# Nanobody mutations against a COQ10 START domain protein

The target is Coenzyme Q-binding protein COQ10 START domain-containing protein.

Target sequence: MRHVELDALIPAEQAETVLHAVRRWERYPDLAPHVNATTVHSSYPDPNPSSSWELHFRSGLLRWTEDDTVLPESGEIRFEQSDGDFDSFTGTWTFRQSGQDVAVRFDADFDFGIPSLEGILDPIAERVIKETVAWALTGLYPAVRIQGGIELTEPAAVGA

Starting nanobody (both chains are numbered sequentially): QVQLQESGGGLVQAGGSLRLSCAASGTTFIINTMGWYRQAPGKERELVAGIRASGRTKYADSVKSRFTISRDNAKNTVYLQMNSLKPEDTAVYYCAARLLLFPGIKYWGQGTQVTVSS

This is the structural model for those sequences.
Amino acid sequence: MRHVELDALIPAEQAETVLHAVRRWERYPDLAPHVNATTVHSSYPDPNPSSSWELHFRSGLLRWTEDDTVLPESGEIRFEQSDGDFDSFTGTWTFRQSGQDVAVRFDADFDFGIPSLEGILDPIAERVIKETVAWALTGLYPAVRIQGGIELTEPAAVGA
Amino acid sequence: QVQLQESGGGLVQAGGSLRLSCAASGTTFIINTMGWYRQAPGKERELVAGIRASGRTKYADSVKSRFTISRDNAKNTVYLQMNSLKPEDTAVYYCAARLLLFPGIKYWGQGTQVTVSS
Repeated sequence: MRHVELDALIPAEQAETVLHAVRRWERYPDLAPHVNATTVHSSYPDPNPSSSWELHFRSGLLRWTEDDTVLPESGEIRFEQSDGDFDSFTGTWTFRQSGQDVAVRFDADFDFGIPSLEGILDPIAERVIKETVAWALTGLYPAVRIQGGIELTEPAAVGA
Repeated sequence: QVQLQESGGGLVQAGGSLRLSCAASGTTFIINTMGWYRQAPGKERELVAGIRASGRTKYADSVKSRFTISRDNAKNTVYLQMNSLKPEDTAVYYCAARLLLFPGIKYWGQGTQVTVSS
């Protein structure tokens, strides 16, 4: 079991507005270089959407389908994998109003369920997931401040 | 390419039992998920049971207390023990496998007929 966490502060916004922007999963291929594709299986604004994800991962793709529970009044999005490459993948986005700003927390646990590969796959997946969240928040809100900092470099140009 | 070889299908009276087997070969990639689907005439193919390399299982509601899936990772072989069979379990049963991190491809066996007579 591996844990991924990220805390961020988005200046001059409202928590519910940020939550609704973050849950537009169809935007993620354009926001985050790791994301090869997303497919949203329900119409906005379904409170329980389902989506399928493909992330670039080593020499292949990391893939899953998730079910989300979107709770705007409590500032939460909960998700869990319904099918995919992980043995388990669950997490929570939290959006809290902090004066004029929004504090965002991403908090998740995953397990590939293959102990012999933990030392190889887990650190890579942890980084890829965390960077995907950071890229998405930065693309949606360029003034975002990510706690502890994260170096987001543009990927090398394809075909260059 | 992954090859899936099914066995164990046949004709059985209602209330009886059958055990299906499926062996996977032809890959050096880890097989993440193995399982069984079924398709009755005129119906869509449906998941019956699945099992991960971890041993975590998933069952269709219609079979949950009657069928048991198990897996021998050393042999890349999955088993389906089918007890208390009903006429509505009559279908072609397909073995399926999915490789870890390999994009979008589910491998299928040729299918084995299970017929439950009343």

All structures and binding changes described here are computed predictions, not measurements.

## Leu101Ile

In the nanobody's CDR3, Leu101 lies against target Phe57, Leu62, Asp85 and Leu121, while its backbone hydrogen-bonds to target Leu61 and Asp85. With isoleucine here, the candidate is far less likely to bind, by the model, and the starting sequence remains the working design. No reliable binding pose emerges. Isoleucine is equally hydrophobic but branches next to the backbone, so this largely nonpolar patch probably discriminates by shape.

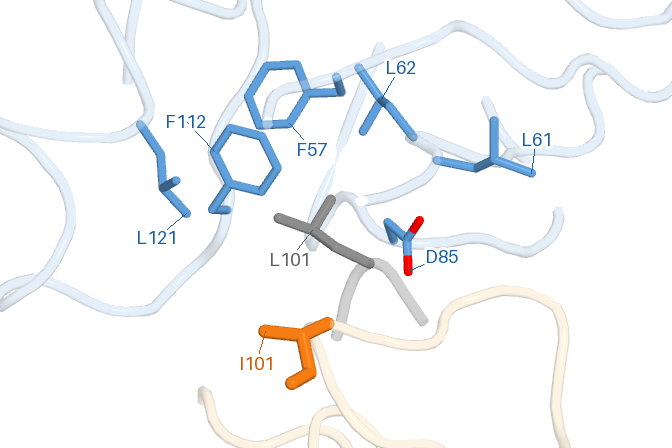
Leu101Ile laid onto the earlier pose near target Phe57, Leu62 and Leu121, with the old side chain gray, the new one orange and target residues blue. Throughout, dashed lines are the polar contacts of just the one model drawn; a bond that most other predictions lack is treated as absent in the text.

## Ala53Ile

Ala53 in CDR2 touches Ile114 in a target loop. Ala53Ile outperforms the starting sequence in silico and becomes the working design. Isoleucine keeps the same partner and may cover it more fully than a methyl group can. The gain comes even though nanobody Arg98 loses its salt bridge to target Asp83 in this structure.

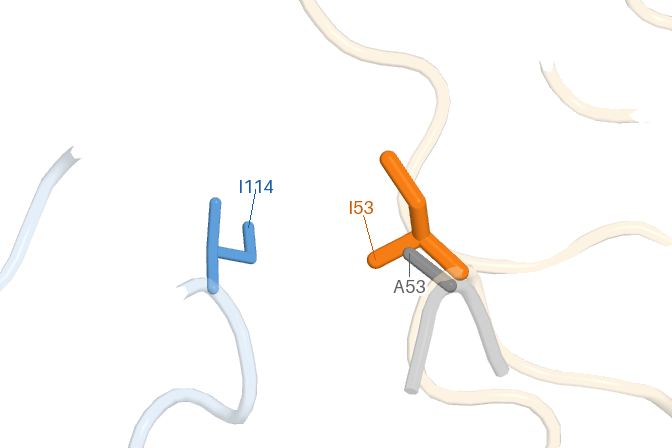
Ala53Ile beside target Ile114.

## Leu101Phe and Phe102His

These CDR3 mutations replace Leu101, in the hydrophobic patch, and Phe102, whose backbone hydrogen-bonds to target Arg63. The calculation favors the pair, and both are carried forward. Phe101 retains leucine's side-chain contacts and the backbone bond to target Leu61, and also reaches target Phe112, though the bond to Asp85 is absent. His102 only grazes target Leu61 and Arg63, and nanobody Pro103 now makes the backbone bond to Arg63. The ring may fill the patch better, but neither mutation is tested alone.

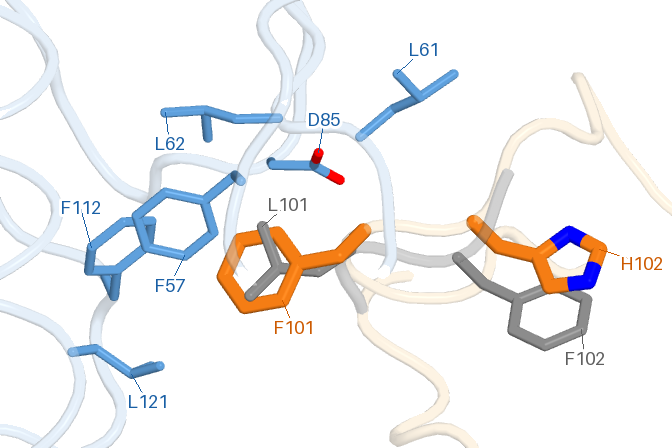
Leu101Phe and Phe102His with target Phe57, Leu61, Leu62, Phe112 and Leu121.

## Ile53Leu and Leu99Phe

Ile53 in CDR2 rests on target Ile114, and Leu99 in CDR3 just brushes target Asp85. The candidate scores far below the working design and is discarded. Both new residues keep those contacts, but nanobody Ile30 parts from target Ile114, and nanobody Ser54 from target Gly113. The altered shape at 53 or the added bulk at 99 could be loosening the hold on this target loop.

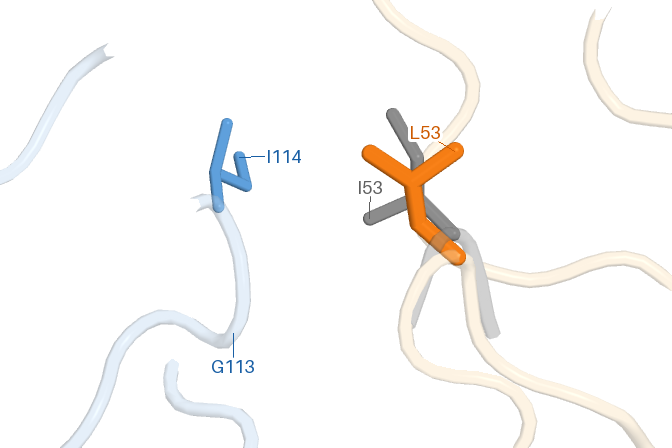
Ile53Leu near target Gly113 and Ile114.

## Ser54Ile and Leu100Ile

Ser54 in CDR2 hydrogen-bonds to target Asp87 and sits against Gly113, while Leu100 in CDR3 contacts target Asp85. Changing both to isoleucine is strongly disfavored by the calculation, so neither is kept. The new side chains still meet Gly113 and Asp85, respectively, but the bond to Asp87 disappears, as does the contact of nanobody Ile53 with target Ile114. Removing a hydroxyl from beside a carboxylate is a plausible cost, although Leu100Ile may contribute.

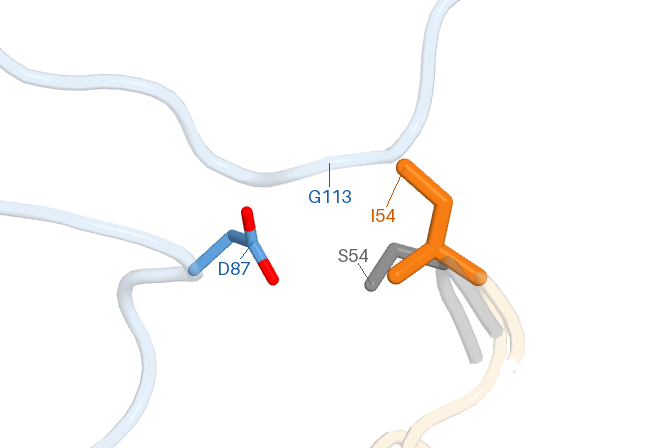
Ser54Ile with target Asp87 and Gly113.

## Phe101Gly and His102Phe

Nanobody Phe101 fills the patch around target Phe57, Leu62 and Phe112, whereas His102 lightly touches target Leu61 and Arg63. This candidate underperforms by a wide margin in silico and is dropped. The model cannot place it with confidence. Since the starting nanobody accommodates Phe102, glycine is the likelier cause: it leaves the patch empty and makes the loop more flexible.

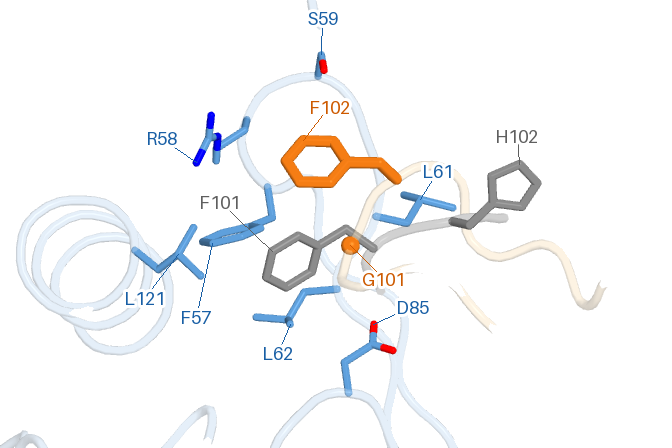
Phe101Gly and His102Phe near target Phe57, Leu61, Leu62 and Leu121.

## Ile31Val and Thr33Val

Neither Ile31 nor Thr33, both in CDR1, touches the target consistently. With valine at both positions, the nanobody is more likely to bind, by the model, and this becomes the working design. The valines make no lasting target contact either, so the contacts do not explain the gain. An indirect effect is possible, as they flank nanobody Asn32, which hydrogen-bonds to the backbone of target Asp85.

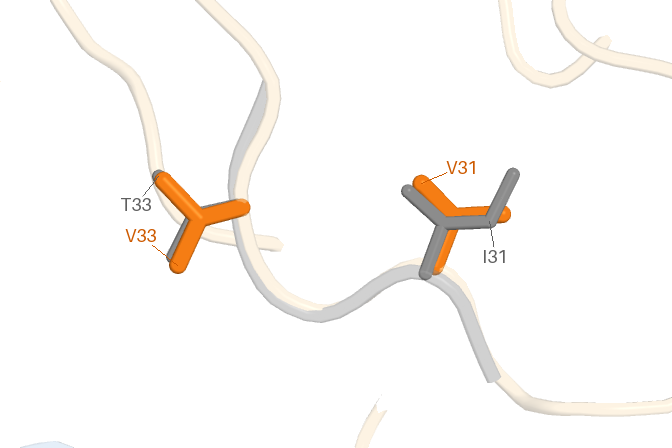
Ile31Val and Thr33Val, with no target residue close enough to be drawn.

## Ser54Val and Phe101Trp

Nanobody Ser54 bonds to target Asp87, and the ring of Phe101 now touches target Leu61 as well as its earlier partners. The double mutant scores far below the working design, which stands. Its position on the target is uncertain. Valine cannot replace the serine's hydrogen bond, and tryptophan may be too large for the patch; either could account for the result.

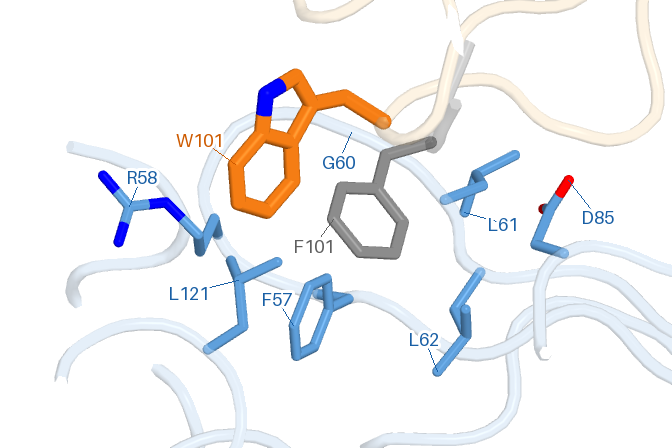
Phe101Trp near target Phe57, Leu61, Leu62 and Leu121.

## Phe101Leu and Pro103Ser

This candidate restores the original leucine in the hydrophobic patch and replaces nanobody Pro103, which lies against target Leu61 and bonds through its backbone to Arg63. It performs about as well as the working design in silico and is not adopted. Leu101 gives up target Leu61 and Phe112 but makes a backbone bond to Asp85, and Ser103 keeps the bond to Arg63. Elsewhere in the nanobody, Arg52 gains a bond to the Asp85 backbone and Gly104 loses one to Arg63. Leucine appears workable at 101, though the two mutations may offset each other.

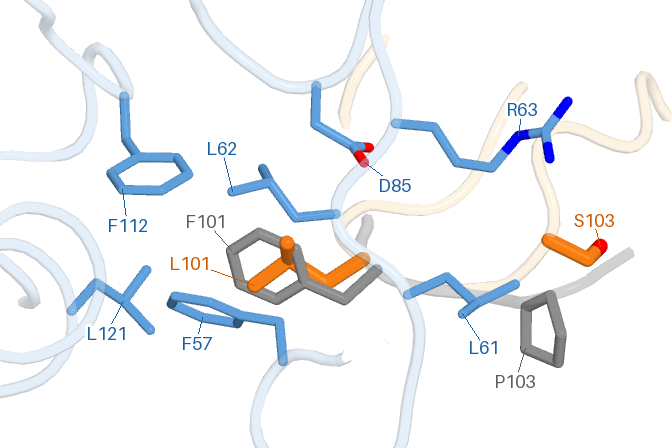
Phe101Leu and Pro103Ser with target Phe57, Leu61, Leu62, Arg63 and Phe112.

## Arg52Tyr and Leu99Phe

Arg52 in CDR2 hydrogen-bonds to the backbone of target Gly84 and Phe86 and lies along Asp87; nanobody Leu99 skims target Asp85. The calculation heavily disfavors this pair, and it is set aside. No dependable pose is found. Tyrosine lacks the positive charge and multiple hydrogen-bond donors that suit arginine to this acidic stretch. However, Leu99Phe also appears in an earlier poor candidate, so it may share responsibility.

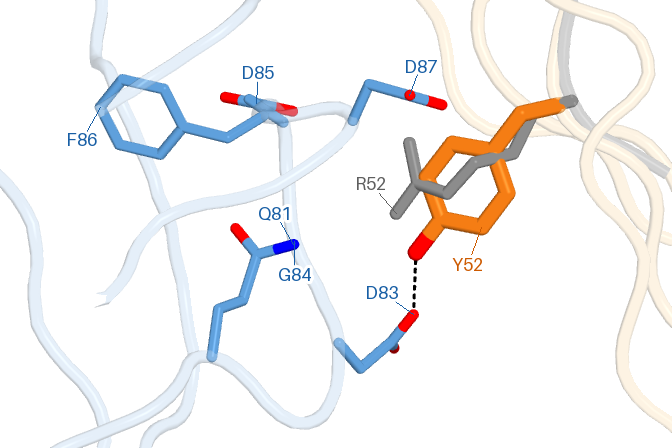
Arg52Tyr near target Asp83, Gly84, Asp85, Phe86 and Asp87.

## Leu99Tyr

Here nanobody Leu99, with its marginal contact to target Asp85, is changed alone. Leu99Tyr underperforms the working design in silico and is not retained. Tyrosine finds no stable partner on the target. Although nanobody Arg52 gains a bond to the Asp85 backbone, Phe101 loses touch with target Leu61 and Asp85, and Ser54 with target Gly113. An aromatic ring at 99 may disturb the neighboring loops, which would also fit both Leu99Phe candidates.

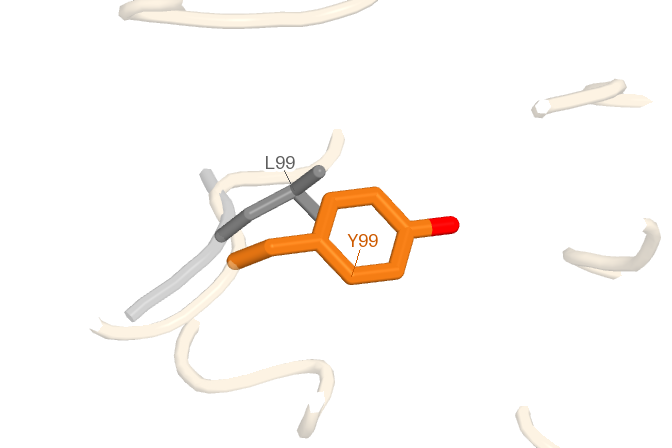
Leu99Tyr, with no target residue near enough to be shown.

## Phe101Asn and Pro103Val

Nanobody Phe101 spans the hydrophobic patch, and Pro103 contacts target Leu61 and Arg63. By the model, this candidate is much less likely to bind, and the working design is unchanged. Asn101 touches only target Phe57, hydrogen-bonding to its backbone, while Val103 preserves the bond to Arg63. Nanobody Leu100 shifts from target Asp85 to Phe112, Ile30 reaches target Leu117, and Arg52 bonds to the Asp85 backbone. These additions apparently cannot make up for a small polar residue in the patch, though valine's share is unknown.

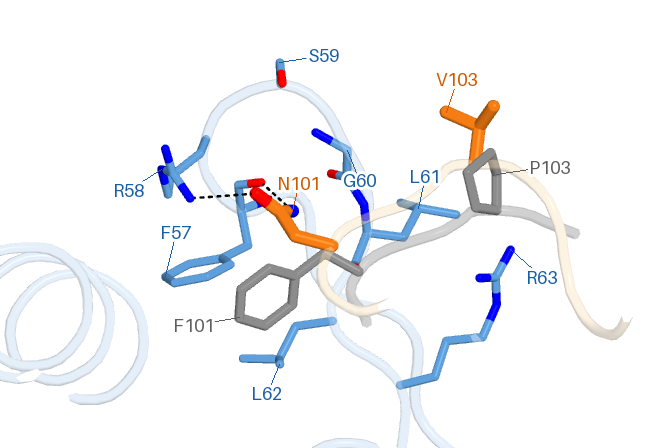
Phe101Asn and Pro103Val with target Phe57, Leu61, Leu62 and Arg63.

## Phe101Pro and Ile105Thr

Besides filling the patch, nanobody Phe101 pairs its backbone with that of target Leu61; Ile105, later in CDR3, grazes target Arg63. The candidate scores below the working design and is rejected. Pro101 touches only target Gly60, Thr105 has no persistent contact, and nanobody Gly104 loses its bond to Arg63. Nanobody Ile30, Arg52 and Leu100 gain the same contacts as in the preceding candidate. Proline's short ring and missing amide hydrogen probably suit neither the patch nor the backbone pairing.

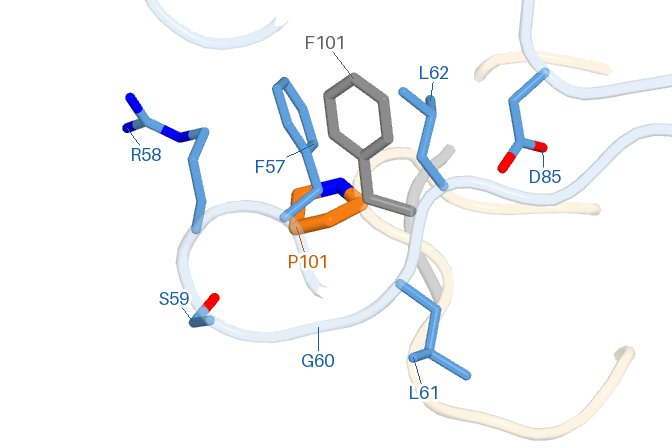
Phe101Pro near target Phe57, Gly60, Leu61 and Leu62.

## Leu100Met and Phe101Tyr

In CDR3, Leu100 leans on target Asp85 and Phe101 sits among the target's nonpolar side chains. The pair is strongly disfavored by the calculation and goes no further. The model settles on no trustworthy arrangement of the complex. Tyrosine's hydroxyl may be costly to bury in the patch, but its effect cannot be separated from that of the more flexible methionine.

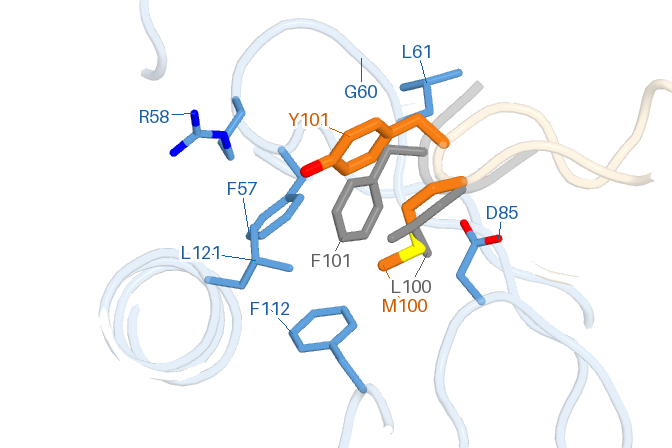
Leu100Met and Phe101Tyr near target Phe57, Leu61, Asp85, Phe112 and Leu121.

## Ile30Pro and Ser54Ile

Ile30 in CDR1 contacts target Ile114, and Ser54 in CDR2 meets target Asp87 and Gly113. This candidate greatly underperforms in silico, leaving the working design in place. Its docking is unresolved. Proline may distort CDR1, and isoleucine again removes the hydroxyl that bonds to Asp87. Every candidate replacing Ser54 so far fares badly, though each carries a second mutation.

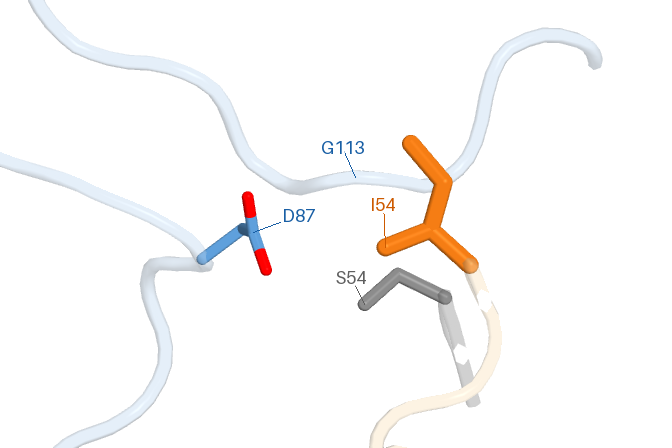
Ser54Ile beside target Asp87 and Gly113.

## Pro103Ser and Lys106Thr

In CDR3, Pro103 touches target Leu61 and bonds to Arg63, while Lys106 has no regular target contact. The candidate scores above the working design and replaces it. Ser103 only brushes target Arg63 and Asp85, and Thr106 likewise has no regular partner. Nanobody Arg52 gains a bond to the Asp85 backbone, but Phe101 loses its side-chain contact with target Leu61, and Gly104 its bond to Arg63. The contacts offer no clear explanation; removing proline may let the loop settle differently.

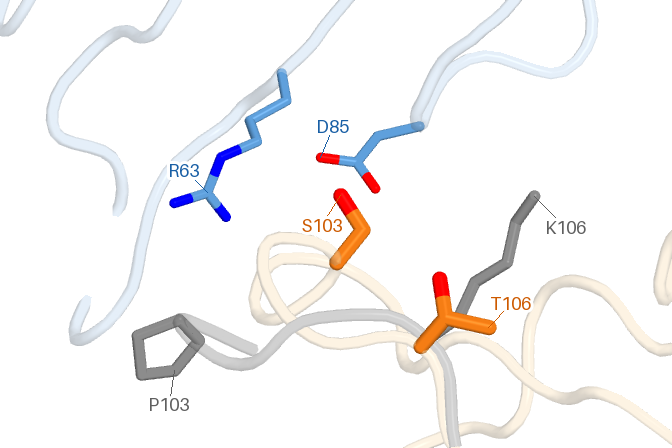
Pro103Ser and Lys106Thr near target Arg63 and Asp85, with the old nanobody laid onto the new pose.

## Arg98His

In the working design, Arg98 of CDR3 forms a salt bridge with target Asp83. Arg98His is less likely to bind, by the model, so arginine stays. Histidine makes no sustained target contact, and nanobody Phe101 loses a backbone bond to target Asp85. Being shorter and mostly uncharged, histidine probably cannot stand in for arginine opposite this carboxylate.

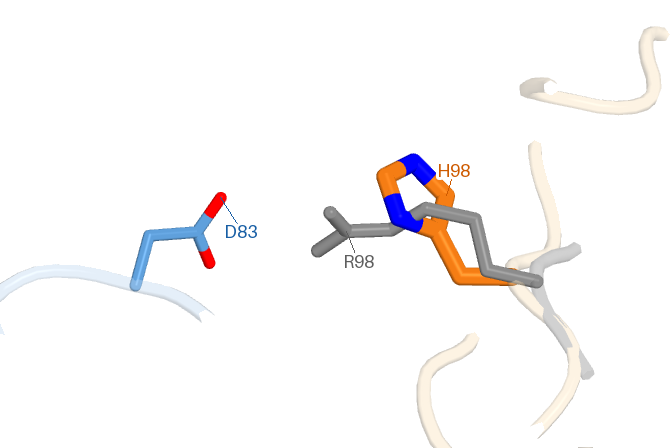
Arg98His near target Asp83.

## The resulting design

The best design overall carries Ile31Val, Thr33Val, Ala53Ile, Leu101Phe, Phe102His, Pro103Ser and Lys106Thr. It scores far above the starting nanobody, and its interface is predicted with confidence.

Final sequence: QVQLQESGGGLVQAGGSLRLSCAASGTTFIVNVMGWYRQAPGKERELVAGIRISGRTKYADSVKSRFTISRDNAKNTVYLQMNSLKPEDTAVYYCAARLLFHSGITYWGQGTQVTVSS

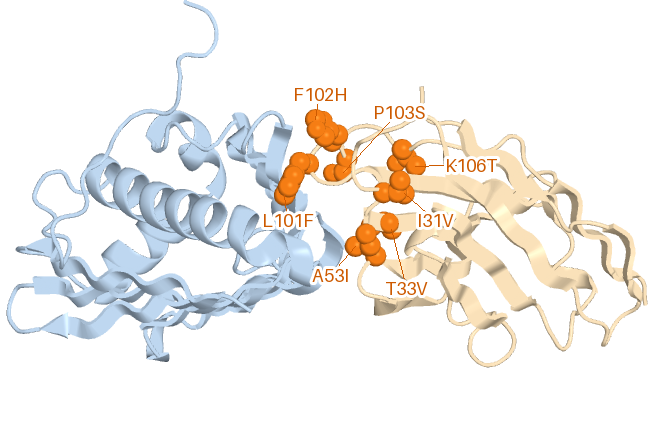
The whole final complex, with the target pale blue, the nanobody pale orange and side chains that differ from the start as orange spheres.

## What the predictions favor against this target

The target's patch of Phe57, Leu62, Phe112 and Leu121 calls for a well-fitting hydrophobic side chain at nanobody position 101, whose backbone pairs with target Leu61. The predictions favor phenylalanine, with leucine also workable. Isoleucine is disfavored on its own, and glycine, proline, asparagine, tyrosine and tryptophan all occur in disfavored double mutants.

Along the acidic stretch from target Asp83 to Asp87, the favored designs offer positive charges and hydrogen-bond donors. Nanobody Arg98 pairs with Asp83, Arg52 and Arg56 form salt bridges with Asp87, and Ser54 hydrogen-bonds to Asp87. Nanobody Arg52 and Asn32 also bond to the target backbone here, while Leu100 rests against Asp85. At target Ile114, isoleucine is preferred to alanine at nanobody position 53, with Ile30 alongside.

The predictions argue against shortening Arg98 to histidine or placing an aromatic ring at 99. Less firmly, since the mutations are paired, they argue against tyrosine at 52, leucine at 53 and hydrophobic replacements for Ser54. Nanobody positions with little direct contact, such as 31, 33, 102, 103 and 106, leave room for variation that the calculation can reward.